Engineer: The target is a phosphohydrolase from Eubacteriales.

Target sequence: MSPLNDPREALRRALQYDAGDPKRIQHLIMVYAFAEMIADGEHLPDAQRRVLLTAAALHDIGIHNAQLHYGSSAGKYQELEGPPVVCQLLADWPKDFVEEVCDLVARHHTYTGVDRLTLRILIEADFLVNAYEEGLSEEAVQAGREKLFTTATGKRLLQMLYAV

Starting minibinder sequence: MKKISSKEYEKIVKKAVENNDEATFYALAKLMVRAMLEYGKEGIEIFYSFVEWVRENKGKEVEGLTPEELEEYFEEFMESQ

Folding the sequences together gives this model.
Amino acid sequence: MSPLNDPREALRRALQYDAGDPKRIQHLIMVYAFAEMIADGEHLPDAQRRVLLTAAALHDIGIHNAQLHYGSSAGKYQELEGPPVVCQLLADWPKDFVEEVCDLVARHHTYTGVDRLTLRILIEADFLVNAYEEGLSEEAVQAGREKLFTTATGKRLLQMLYAV
Amino acid sequence: MKKISSKEYEKIVKKAVENNDEATFYALAKLMVRAMLEYGKEGIEIFYSFVEWVRENKGKEVEGLTPEELEEYFEEFMESQ
């Protein structure tokens, strides 16, 4: 029996949901790993860590429906379409936990008004992967650092990976 | 040194998903991130070289290894470079 609120179970379900899309699968696994590293480096309490890593596993889950319903997978459409899929995939999980996860998924492309460490870490982890995948210039990485990063751990990882 | 392509790595990930091998998946992702931390952008290429090194030197596929074997083999690979 898998324990409820286990981020690794959420990861398993996300991998199955995205079956046949290896690039998307690789992206979410790397975001999950970076989120875990930043959370540990920032000493995130276990309850928040579970919410964060579950959200990391599921943060892109709305991409297909965004493309289907809006003709675009742009961040604002992903944020609209993600939470219903999260609720569907985690229908057997405690509602309060799922609501916290949905809130992170709904806001992971909204870079203003970031009011909690879990959301900050998710944004940072996603950028660490996106910068690699998109081949961002040193200048673009530096701008992203200034705009998005506040955790010491996330900044150290960005510096080590991109020399900024 | 020989390395796998990113397309080959995508197939490895797909196969591990189909086999429901969560522990190995997670270990592979962490090892790739560790390589990135140690070697910067080149770390991904080093990780891909490691995958090929396991094939050539152990006669195994990384998706068939335990997390402990992955760690042990990666340390051996790095020492041989």

None of these binders has been made or tested; all structures and binding effects are predictions.

The first edit is Y9→I, in the binder's first helix. Is this mutant predicted to bind more weakly than the starting design, or more strongly?

Analyst: The starting design has no reliable placement on the target, so Y9 has no contacts I can name. The mutant is predicted to bind more weakly, and the starting design remains the current lead. The mutant's placement is uncertain too, so contacts cannot explain the loss.

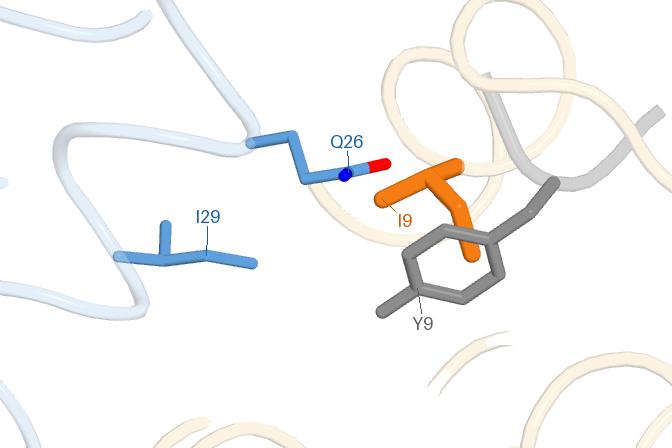
Binder edit Y9→I, with the old side chain in gray, the new one in orange, and target residues Q26 and I29 in blue. These views use one predicted model apiece and draw its polar contacts as dashes; the discussion ignores those that don't recur across predictions.

Engineer: What is the expected effect of E22→K, in the binder's second helix?

Analyst: The partners of E22 are likewise unknown at this stage. Reversing its charge is expected to diminish binding, so the glutamate stays. The mutant has no dependable pose from which to read a cause.

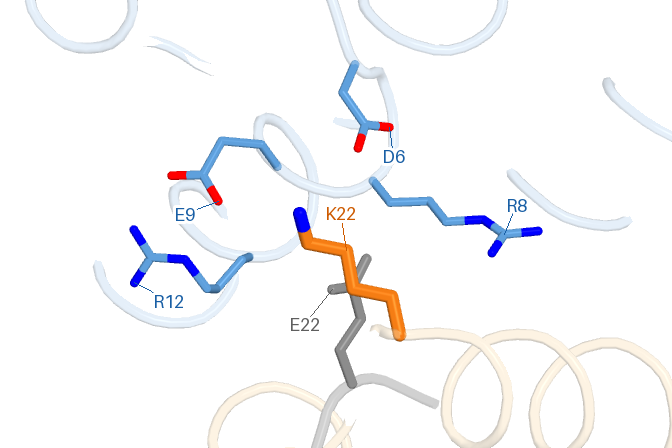
Binder edit E22→K, shown with target residues D6, R8, E9 and R12.

Engineer: Gain, loss or no change from F25→E, in the same helix?

Analyst: F25 cannot be assigned contacts in the current lead either. The prediction is a loss, and the edit is dropped. It trades a hydrophobic ring for a charge, but with neither design settled on the target, I cannot say how that matters.

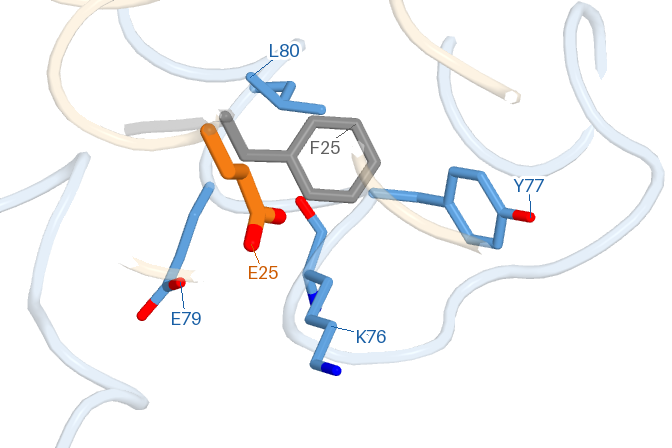
Binder edit F25→E, with the old binder laid onto the new pose and target residues K76, Y77, E79 and L80 drawn.

Engineer: For A29→G, also in the second helix, which way does predicted binding move, if at all?

Analyst: There is no trustworthy picture of what A29 touches. Predicted binding moves sharply upward, and this mutant becomes the current lead. The binder now has a defined pose, in which G29 just grazes the target's I29. Glycine usually costs a helix some stability, so a plausible inference is that removing the methyl group lets the helix sit close enough to the target to outweigh that cost.

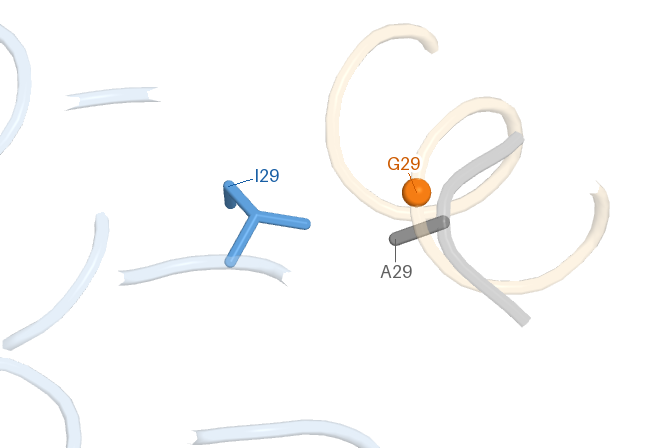
Binder edit A29→G, shown with target residue I29.

Engineer: What's the verdict on K14→E, in the first helix?

Analyst: K14 makes no lasting contact with the target. The verdict is favourable: modelled binding improves, and E14 is carried forward. It rests against the target's P22, while binder V33 loses its contact with target A33. The new packing may help, as may a negative charge in the neighbourhood of the target's K23, though no salt bridge appears.

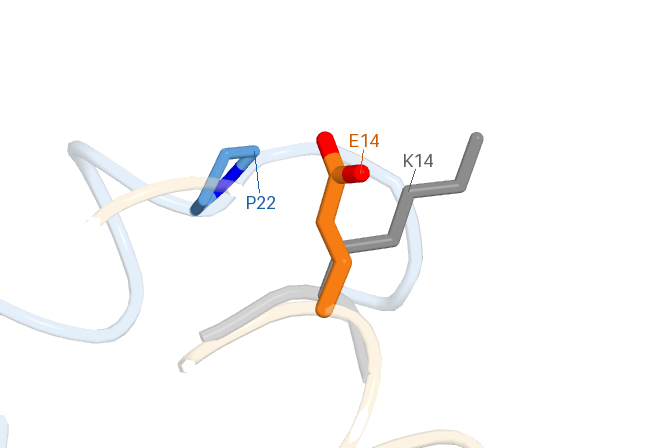
Binder edit K14→E, shown with target residue P22.

Engineer: Is the mutant with Y26→V, in the second helix, expected to bind more weakly or more strongly than the current lead?

Analyst: Y26 lies against the target's R8, L11, I29 and Y32 and hydrogen-bonds to its E36. The mutant is predicted to bind more weakly, so the tyrosine stays. Valine reaches only R8. Binder E22 loses its salt bridge to that arginine, and binder K30 pairs with target E36 but also comes close to the positive charge of R8. Valine is probably too short to cover this patch, and it has no hydroxyl to offer.

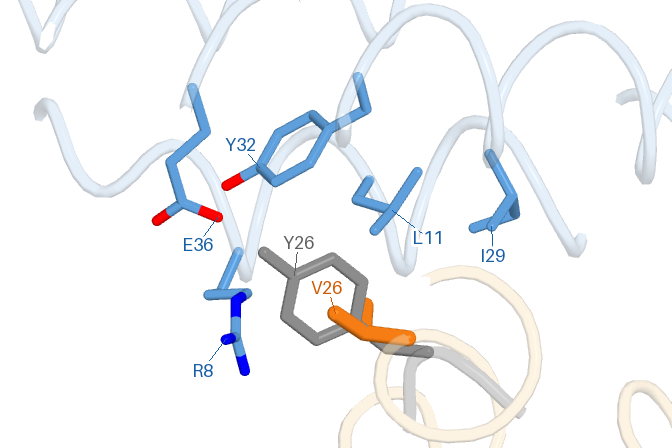
Binder edit Y26→V, shown with target residues R8, L11, I29, Y32 and E36.

Engineer: Briefly, what is K41→R expected to do to binding?

Analyst: K41, in the loop after the binder's second helix, touches the target's Y162. The edit is expected to enhance binding, and it joins the current lead. Arginine keeps that contact and adds a backbone hydrogen bond with target Y132 and a hydrogen bond to the backbone of target L136. Elsewhere, binder V33 regains target A33, binder M36 meets target F34, and binder I44 forms a backbone hydrogen bond with Y132. Arginine's longer reach and extra donors may anchor this end of the binder and help its neighbours settle.

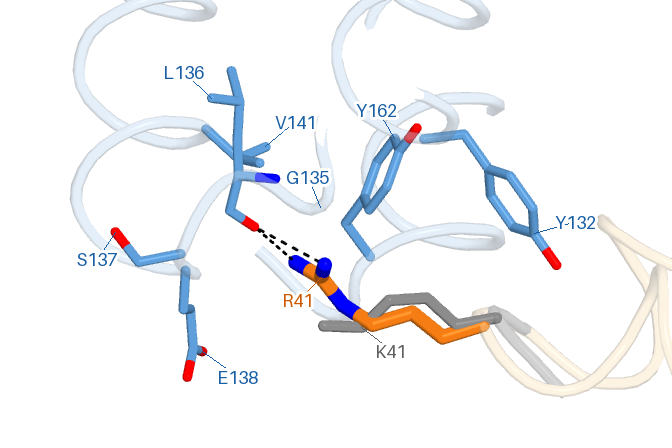
Binder edit K41→R, shown with target residues including Y132, L136 and Y162.

Engineer: Is N20→S a gain, a loss or no change?

Analyst: N20, in the loop between the binder's first two helices, leans on the target's R12 and hydrogen-bonds to its Q16. The computed result is a large loss, so asparagine is retained. Serine has no stable hold on the target. Binder V17 also loses its backbone hydrogen bond with Q16, and binder E22 comes away from target L11 and L15, although binder K30 gains a salt bridge to target E36. Serine is polar but seemingly too short to fasten this loop.

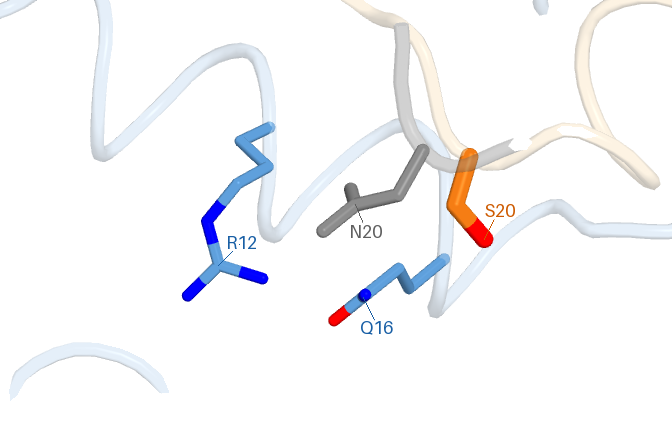
Binder edit N20→S, shown with target residues R12 and Q16.

Engineer: Give me the direction of any change for E10→M, in the first helix.

Analyst: E10 sits against the target's P22 and K23. Predicted binding goes steeply downward, and the edit is discarded. Methionine keeps P22 but loses K23. It may be a poor partner for that lysine, though so small a change in contacts does not fully explain so large a drop.

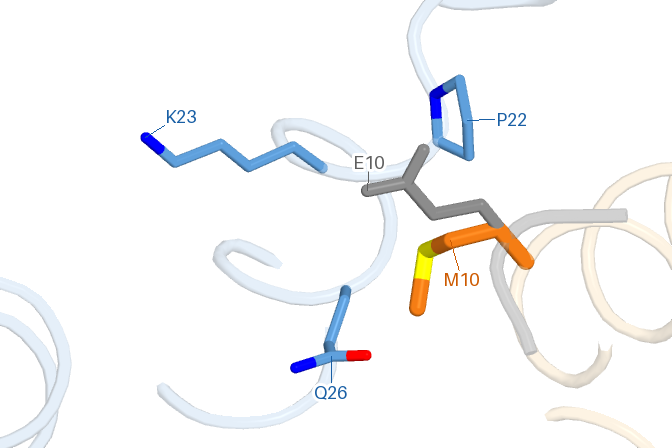
Binder edit E10→M, shown with target residues P22, K23 and Q26.

Engineer: E22→K comes up again, now on the current lead. Is the prediction weaker or stronger?

Analyst: Here E22 contacts the target's R8, L11, R12 and L15, with salt bridges to both arginines. Predicted binding is far weaker, so E22 stays. Lysine still touches R8 and R12 and finds a salt bridge with target E9, but it loses both leucines and puts a positive charge beside R12. Contacts along the binder's first helix shift as well, with V13 and E14 leaving target P22. The likely cause is that the arginine pair needs an acidic partner, which also agrees with the earlier result for this edit.

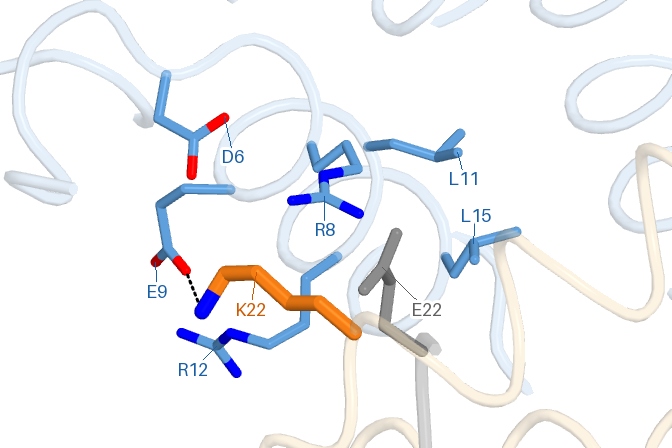
Binder edit E22→K, shown with target residues including R8, E9, L11, R12 and L15.

Engineer: What effect on binding is expected from E10→Y?

Analyst: E10, as before, touches the target's P22 and K23. Essentially no effect is expected, and the current lead keeps its glutamate. Tyrosine holds on to both partners. A negative charge therefore seems unnecessary here; what glutamate and tyrosine share, and methionine lacks, is contact with K23.

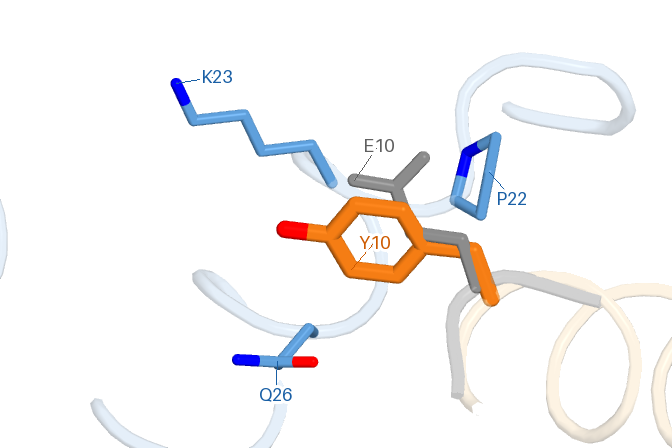
Binder edit E10→Y, shown with target residues P22, K23 and Q26.

Engineer: Gain, loss or no change from L37→Y, late in the second helix?

Analyst: L37 nestles among the target's F34, M37, L157 and M160. A large loss is predicted, so leucine remains. Of that group, tyrosine touches only L157. Binder R41 loses its backbone hydrogen bond with target Y132, and binder E22 loses target L11 and L15, while a salt bridge forms between binder K30 and target E36. The bulky ring with its polar tip probably fits this hydrophobic pocket badly and disturbs the binder's seating.

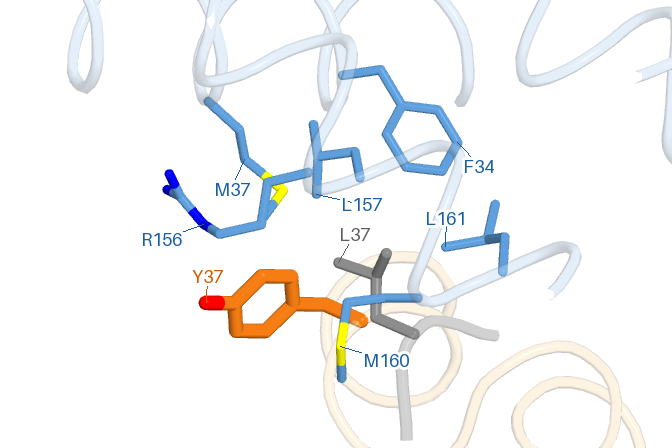
Binder edit L37→Y, shown with target residues including F34, M37, L157 and M160.

Engineer: In which direction, if any, is F25→L predicted to move binding?

Analyst: In the current lead, F25 rests on the target's L15, I25 and I29. Modelled binding moves upward, and the edit is adopted. Leucine keeps L15 and I29 but gives up I25, and binder V17 no longer touches L15. The contacts alone do not account for the gain. Perhaps a smaller hydrophobic side chain fits this patch with less strain.

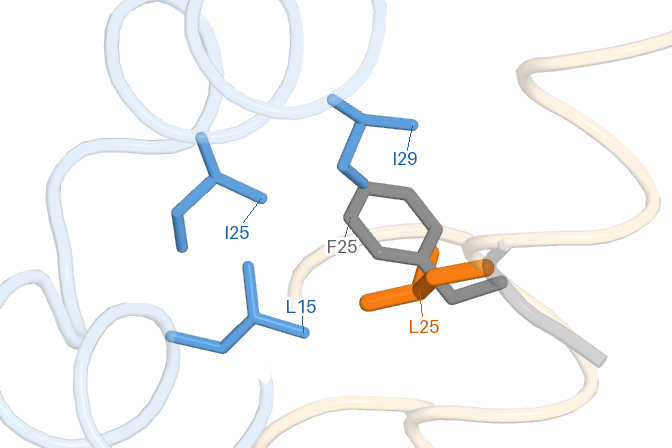
Binder edit F25→L, shown with target residues L15, I25 and I29.

Engineer: What's the verdict on I4→V, in the loop near the binder's N-terminus?

Analyst: I4 has no persistent partner on the target. The verdict is neutral, with predicted binding about the same, so I4 stays. Valine finds no partner either, and the target's Q26 exchanges contact with binder M32 for binder V13. A conservative edit away from the interface presumably has little to act on.

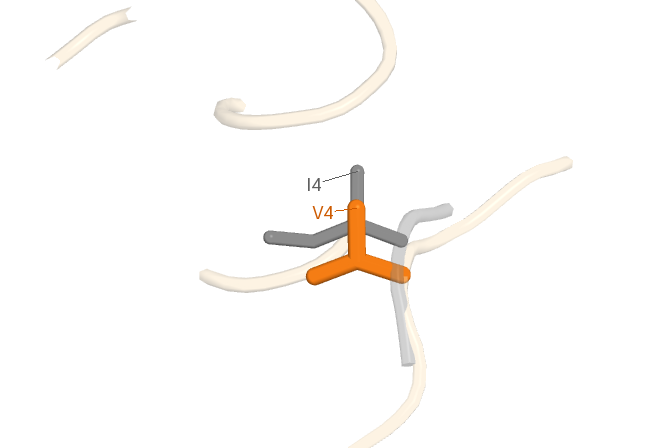
Binder edit I4→V, with no target residue near enough to be drawn.

Engineer: Is the L25→M mutant predicted to bind more weakly or more strongly than the current lead?

Analyst: L25 touches the target's L15 and I29. Probably neither: the predictions are roughly equal, and leucine is kept. Methionine reaches the same residues, and binder V17 regains target L15. This patch appears to accept either non-aromatic hydrophobic side chain.

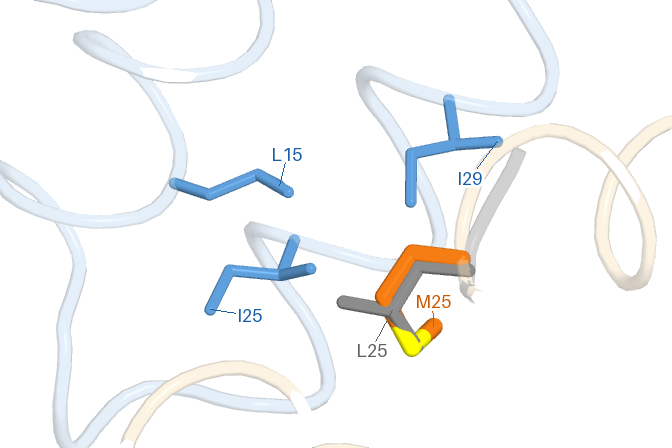
Binder edit L25→M, shown with target residues L15, I25 and I29.

Engineer: Which design is best overall?

Analyst: The one carrying A29→G, K14→E, K41→R and F25→L. It is predicted to bind far better than the starting design, and its interface is modelled with confidence.

Final sequence: MKKISSKEYEKIVEKAVENNDEATLYALGKLMVRAMLEYGREGIEIFYSFVEWVRENKGKEVEGLTPEELEEYFEEFMESQ

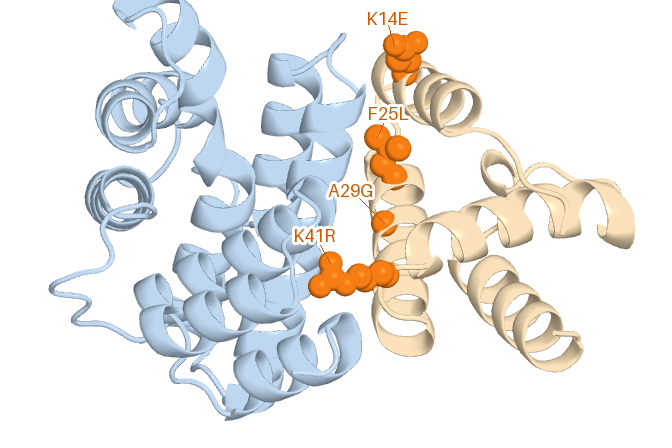
The whole final complex, with the target in pale blue, the binder in pale orange, and side chains that differ from the start as orange spheres.

Engineer: So what does this target want from a binder?

Analyst: The predictions favour a closely fitting, largely hydrophobic face on the binder's second helix. That means glycine at 29, leucine or methionine at 25 against target L15 and I29, and leucine at 37 among target F34, M37, L157 and M160. Binder M32, V33 and M36 extend this face around target M30, though no edit probes them.

Around that core they favour polar anchors: an acid at binder position 22 facing target R8 and R12, asparagine at 20 for target R12 and Q16, tyrosine at 26 reaching target E36, and arginine at 41 bonding with target Y132 and L136. On the first helix, they prefer glutamate to lysine at 14, beside target P22, and a residue at 10 that keeps contact with target K23, as glutamate and tyrosine do.

On the binder, they argue against lysine at 22, shorter side chains at 20 and 26, tyrosine at 37 and methionine at 10. Isoleucine at 9 and glutamate at 25 are also disfavoured, although that evidence comes from designs with no reliable pose.